The target is a GIY-YIG domain-containing protein from the Parcubacteria group. Its binding site spans helices, strands and loops, combining a hydrophobic surface with several polar side chains.

Target sequence: MQFKLPKDNEKYKWTNHVKDKMVYYGISESLIKRVVRHPHRTEEGVATGTTAVMQKATSKTPQEIWVMYQENKNLKRKIQNEIPLTNKKTIISAWRYPGISPVGKAIPIPDEILAELENIWE

Starting minibinder, 70 residues: SRALLRAFKAGATYYLERYLATEEFEEEAERRGEGSPEERRRWRRRLRFYDHMLQVNMAGAMAVAQLMEQ

Co-folded model of the target and the binder:
């Protein structure tokens, strides 16, 4: 029942941003790890060099769990020459999307962000 | 339009880089016990600004991309 914030280790670095989203959306560390390790879909992230992954939630209503993360891009090229210097994923954001997004379509907008955009345009 | 989409994606990339660099700096400074209370407040304010700009640009890119698909 206690929410525990994730701790960085050799495999995962957790931004303060994603920690806030975990509390806001009620997304546990284990859920994020599961989505990252066993994605139902993988898309290019919005920011260059990032990856967005998702799983469908098993809730009563359609829902998706999305995670955006970044890996060290140079690992693949450096593997030719030497042992990789880092092998970490930086978990940048996570959110719940109410509904089912079409495969091959844009990453869906988190509801909280959509609401902020609507307020800006007033 | 595709130009607007590219602009939002570039913004998201830029502010993500700024956000991550600022966060790394703050974490390192805290580990070393550096930073007056006023400096730490200024660093947090900057981090929140980059976080906000990152979210705006990500949301903008996603919104434009979805409209282009409709």

The binder's first helix reaches target residues K13, T15, N16, H17, A47, T48 and I92. Its second helix also meets the target's H17, along with nonpolar residues such as V46 and M68. Every structure and outcome here reflects how a prediction model sees the interface, and none comes from a laboratory measurement. Each candidate makes one change to the current lead, the best design so far.

What happens with T13W in the first helix?

Result: It comes out behind the starting design in the prediction. Threonine rests against target T48 and hydrogen bonds to its side chain and backbone. Tryptophan keeps the contact but loses the bonds, and the binder shifts, suggesting that a small hydroxyl-bearing residue suits this loop.

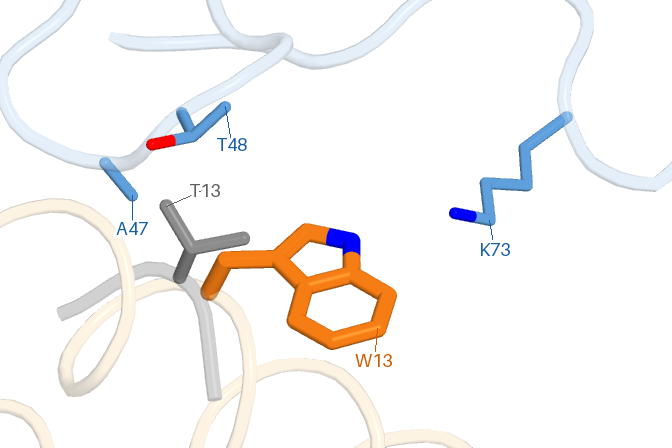
T13W beside target A47, T48 and K73, with the old side chain gray, the new one orange and target residues blue. Each close-up shows one of several predicted models, with close polar atoms joined by dashes; the description keeps to bonds found in a majority of the models.

How does K9L, a turn earlier, fare?

Result: It is far inferior by the score. Lysine only grazes target V46, yet with leucine the binder cannot be placed confidently. That faint contact does not explain so large an effect.

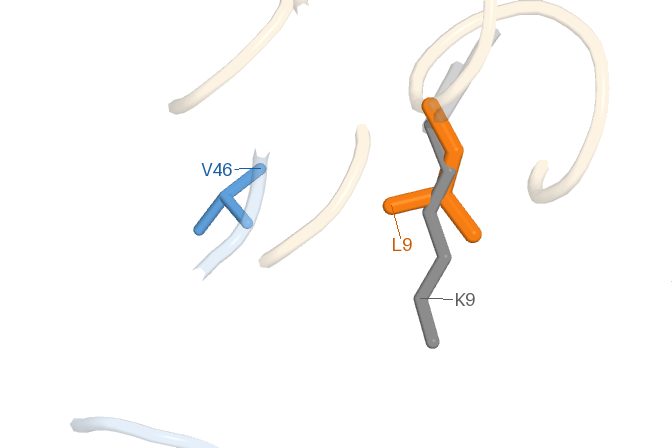
K9L shown with target V46.

What does Q55T do in the second helix?

Result: The change is expected to hurt greatly. Glutamine lies against target H17, whereas the threonine candidate has no reliable binding position. A shorter, branched side chain may fail to reach the histidine and may also suit the helix less well.

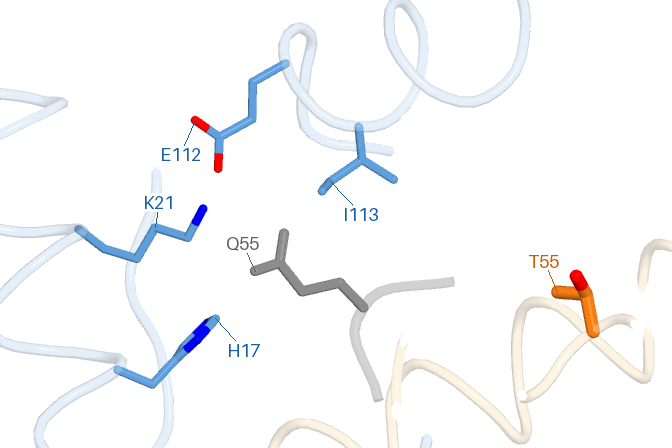
Q55T laid onto the earlier design's pose, with target H17, K21, E112 and I113.

And L54F, next door?

Result: This candidate comes out far ahead in the prediction and becomes the current lead. Leucine has no lasting contact, while phenylalanine nestles against target H17, M68 and I92. The larger ring probably fills space that leucine leaves open. Elsewhere, binder Q55 gains a hydrogen bond to target K21, and binder A12 loosens from target A47.

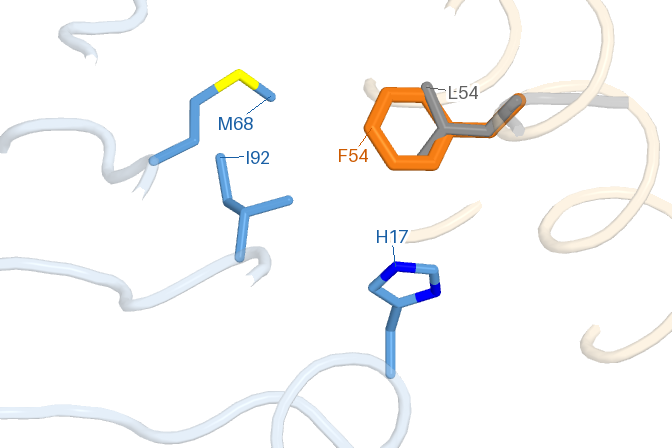
L54F among target H17, M68 and I92.

With F54 in place, what follows from A12E in the first helix?

Result: By the score, it is far inferior. Alanine brushes target V46 and A47, and glutamate leaves the binder without a dependable pose. A longer, charged side chain is probably hard to accommodate beside these nonpolar residues.

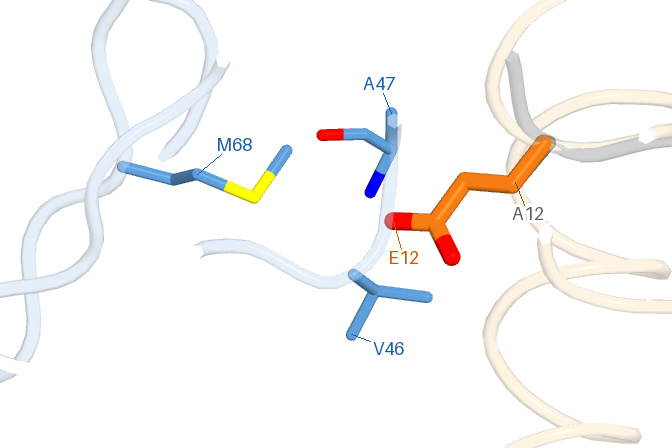
A12E laid onto the earlier design's pose, with target V46, A47 and M68.

How does M58L in the second helix compare?

Result: It comes out behind in the prediction. Both side chains lie against target V46 and M68, so the contacts alone give no explanation. Flexible, unbranched methionine may follow this surface more closely.

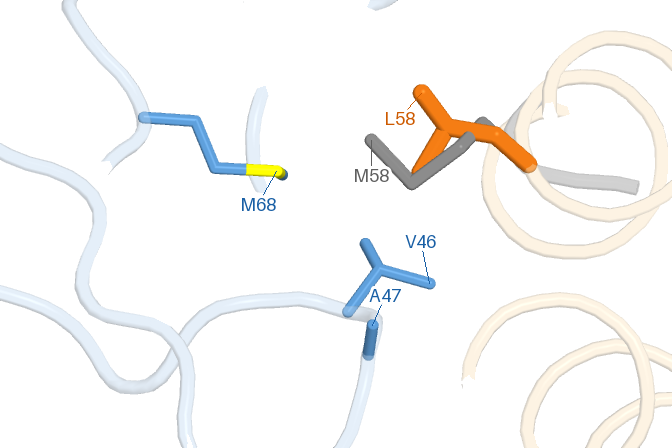
M58L with target V46, A47 and M68.

What about the neighboring change A59V?

Result: It is superior by the score, so the current lead now carries F54 and V59. Alanine touches target I113 and L117, but valine has no persistent partner. Meanwhile, binder Q55 switches its hydrogen bond from target K21 to H17. The benefit may be indirect, since valine's own contacts do not account for it.

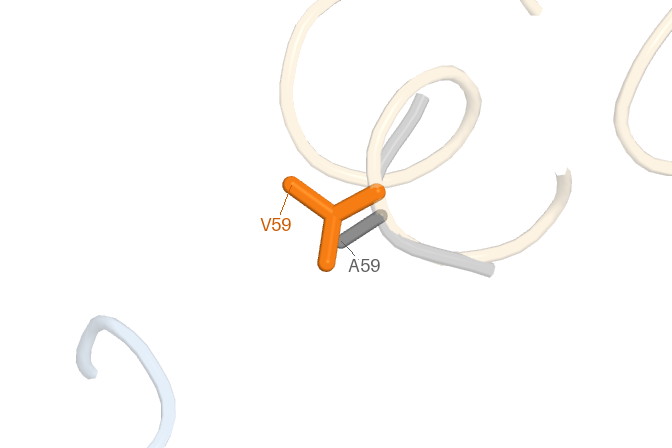
A59V, with the old binder laid onto the new pose.

What is the effect of F8D, early in the first helix?

Result: It is expected to hurt. Neither residue steadily touches the target, but the binder moves, bringing its M62 against target I107 and its Q66 against target I109. These gains do not explain the setback; aspartate may weaken the helix itself.

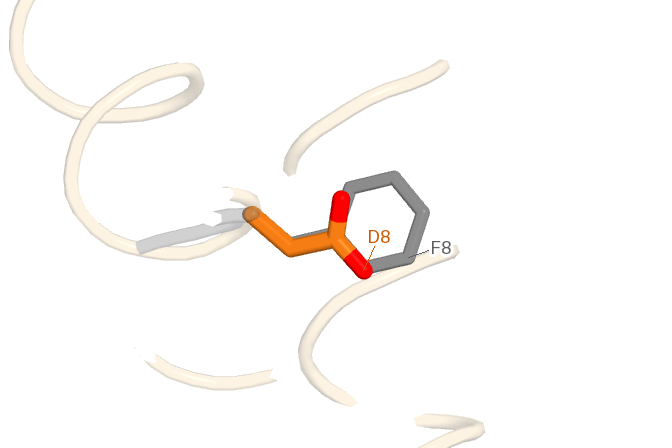
F8D, with the old binder overlaid on the new pose.

Where does Y19M, farther along that helix, land?

Result: It comes out about level in the prediction and is not kept. Methionine preserves tyrosine's packing against target T15 and H17 but loses the hydrogen bond to the H17 backbone. As the pose shifts, binder V59 meets target L117, and binder M62 trades target W95 for I107. The bond appears dispensable in this arrangement.

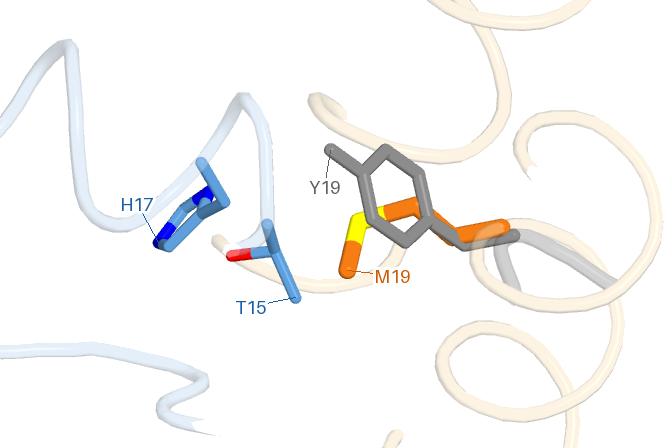
Y19M near target T15 and H17, with the old binder laid onto the new pose.

What if the change is A12G?

Result: The candidate is inferior by the score. Alanine lightly touches target V46 and A47, glycine only A47, and binder Q55 loses its hydrogen bond to target H17. Removing the methyl group probably costs both a little packing and some helix stability.

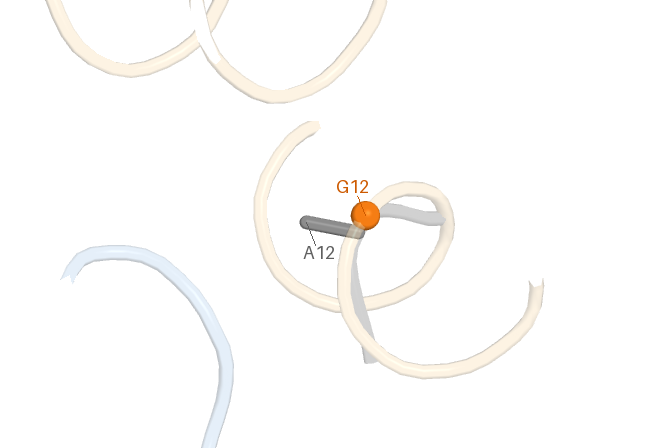
A12G, with the old binder superimposed on the new pose.

How does K9L fare alongside F54 and V59?

Result: It comes out far behind in the prediction. Leucine now sits against target V46, which lysine only skims, and the binder shifts. Closer hydrophobic contact is evidently not enough. Lysine's charge or flexibility may matter, though the contacts do not show how.

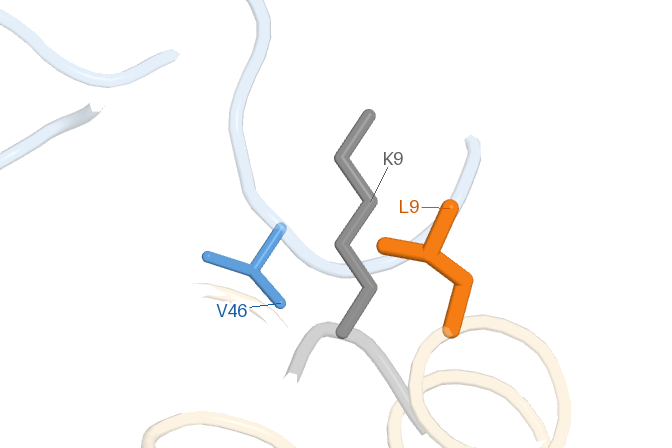
K9L next to target V46.

What does L20F in the first helix bring?

Result: This change is expected to hurt considerably. Leucine grazes target T15, Q70 and T90, while phenylalanine presses against T15, T90 and I92. The pose moves, separating binder E23 from its packing against target T15 and binder F54 from target H17. The ring seems to displace useful contacts, even though binder E27 also leaves the like-charged target D8.

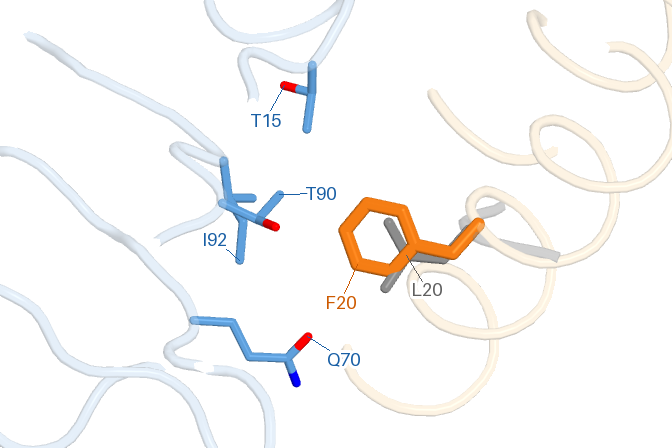
L20F with target T15, Q70, T90 and I92, the old binder laid onto the new pose.

How does E26I, later in that helix, turn out?

Result: By the score it is roughly equal, and the current lead stays. The pose shifts, but neither glutamate nor isoleucine holds a target contact, which may explain the tolerance for such different chemistry.

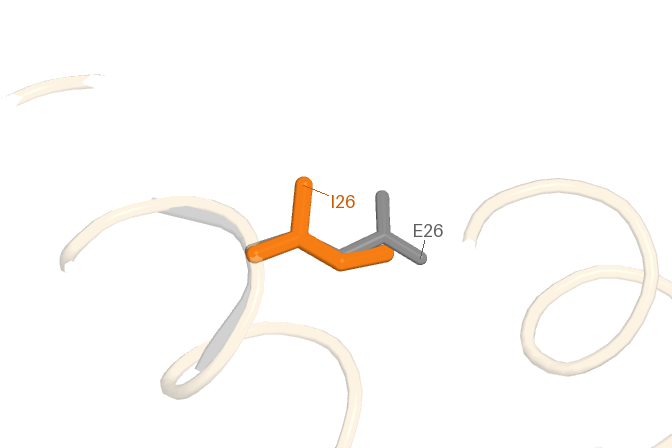
E26I, with the old binder placed on the new pose.

And S36T, in the binder's loop?

Result: It is expected to make little difference and is not carried forward. The binder's placement changes, but these similar hydroxyl-bearing residues both lack a steady partner on the target.

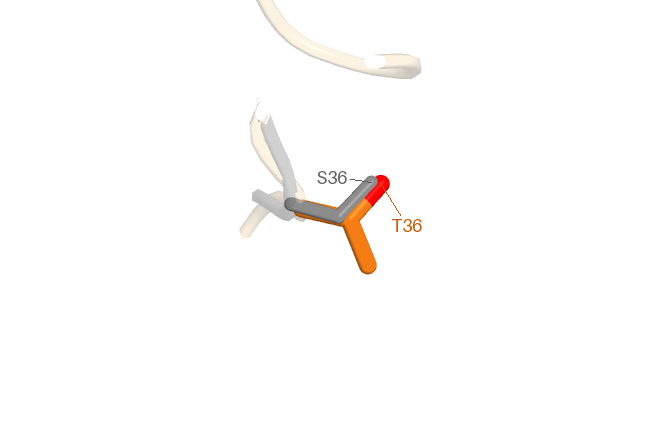
S36T, with the old binder overlaid on the new pose.

What comes of G60A in the second helix?

Result: The prediction puts it about level, so G60 remains. Alanine generally favors helices more than glycine does, but no advantage shows here, and neither residue engages the target consistently.

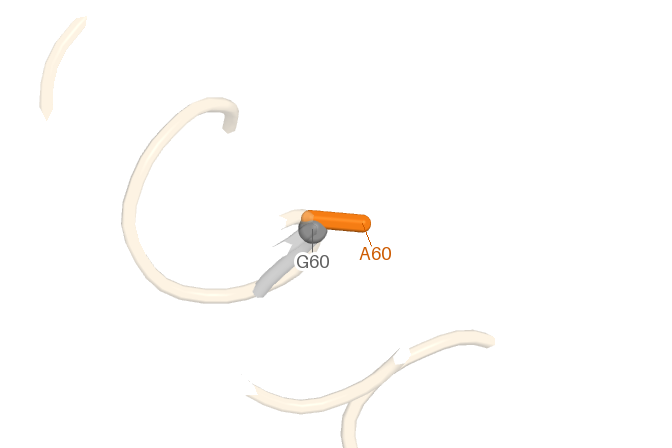
G60A, with the old binder laid onto the new pose.

How does Q66F, near that helix's end, compare?

Result: It roughly ties by the score and is not adopted. Glutamine brushes target Y97, whereas phenylalanine lies against target I109, L114 and L117. In the shifted pose, binder L67 reaches target W121, but binder M62 loses target W95. The gains and losses may cancel.

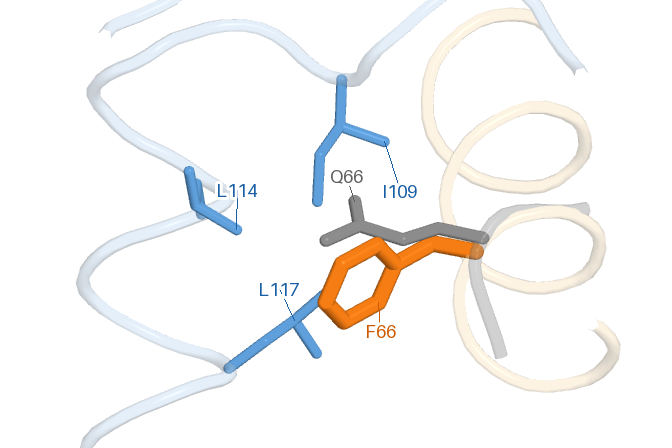
Q66F with target I109, L114 and L117, the old binder laid onto the new pose.

What happens with A12I?

Result: The candidate comes out far behind in the prediction. Isoleucine presses on target V46 and A47, which alanine only brushes. The binder shifts, its V59 and Q66 meeting target L117 and I109 while its Q55 loses the hydrogen bond to target H17. Together with glutamate and glycine, this suggests a space best suited to a single methyl group.

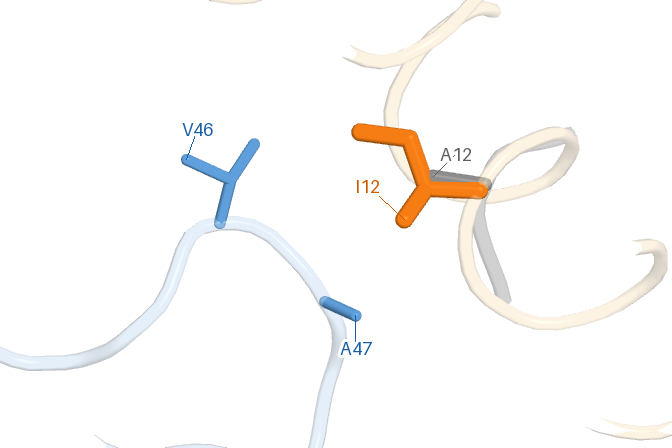
A12I beside target V46 and A47, with the old binder laid onto the new pose.

Where does Y19F stand?

Result: It is far inferior by the score. Phenylalanine loses tyrosine's backbone hydrogen bond to target H17 and its packing against T15 and H17. The pose shifts, binder F54 and Q55 lose interactions with that histidine, and binder M62 leaves target W95. Since methionine is tolerated without a hydroxyl, the missing bond cannot be the whole reason. Perhaps a rigid ring needs that anchor, while a flexible chain can adapt.

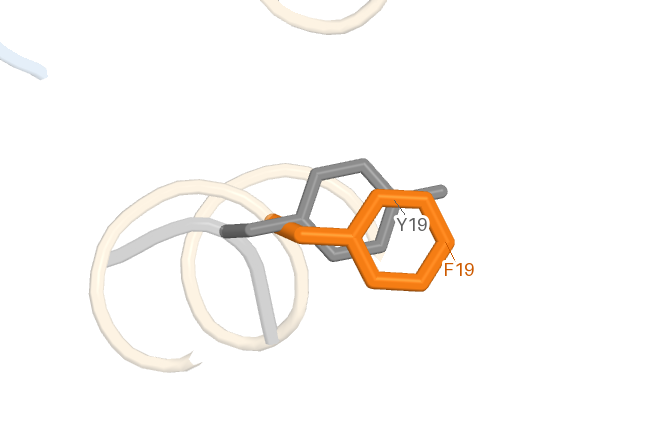
Y19F, with the old binder superimposed on the new pose.

What does L20V do?

Result: It is expected to hurt. Valine gives up leucine's light contacts with target T15, Q70 and T90, and the binder shifts, bringing its Q66 onto target I109. Given the phenylalanine outcome, leucine's intermediate size seems the better fit.

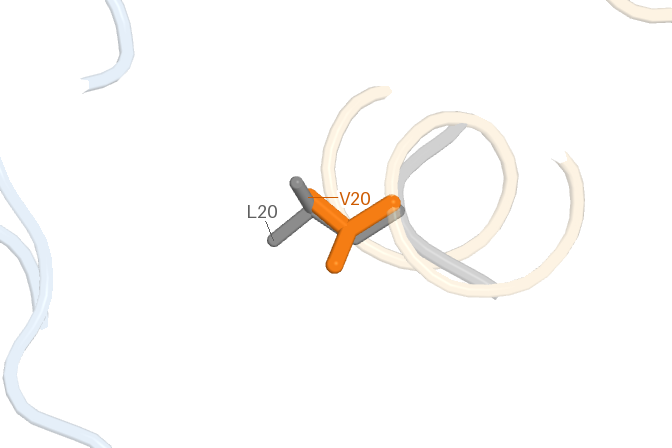
L20V, with the old binder laid onto the new pose.

The best design overall is L54F/A59V, which comes out far ahead of the start and has a confidently predicted interface.

Final sequence: SRALLRAFKAGATYYLERYLATEEFEEEAERRGEGSPEERRRWRRRLRFYDHMFQVNMVGAMAVAQLMEQ

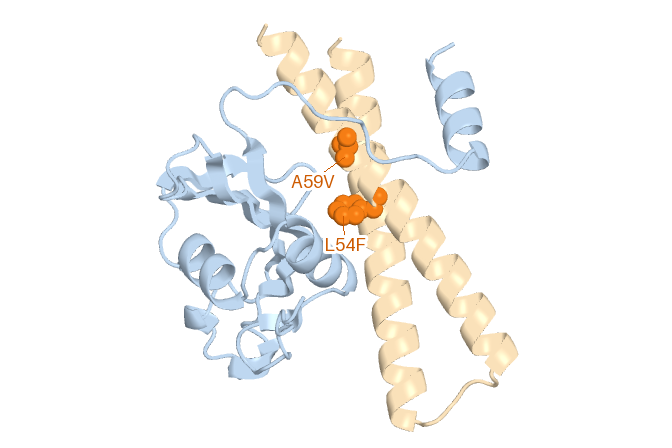
The whole final complex, with the target pale blue, the binder pale orange and the L54F/A59V side chains as orange spheres.

What, then, does this target want from a binder? The predictions favor a hydrophobic center with polar contacts around it. An aromatic ring at binder position 54 spans target H17, M68 and I92 and brings the largest gain. Binder L16 also covers target I92, while M58 and M62 lie against target V46 and W95, with methionine preferred to leucine at 58. Valine is favored over alanine at 59, without a direct contact to explain it.

Target H17 gathers hydrogen bonds from binder Y19, D51 and Q55, although methionine can stand in at 19. Binder T13 bonds to target T48, and binder E23 to target N16, while binder E27 forms a salt bridge with target K13. The roles of binder positions 16, 23, 27, 51 and 62 rest on modelled contacts alone, since no candidate changes them.

On the binder, the predictions favor keeping F8, K9, alanine at 12 and leucine at 20, and avoiding tryptophan at 13, phenylalanine at 19 and threonine at 55. Added hydrophobic contact is no guarantee of progress: at 9, 12 and 20 it comes with a shifted pose and a much poorer prediction. Extra bulk appears most useful where it fills open space and leaves the surrounding hydrogen bonds intact.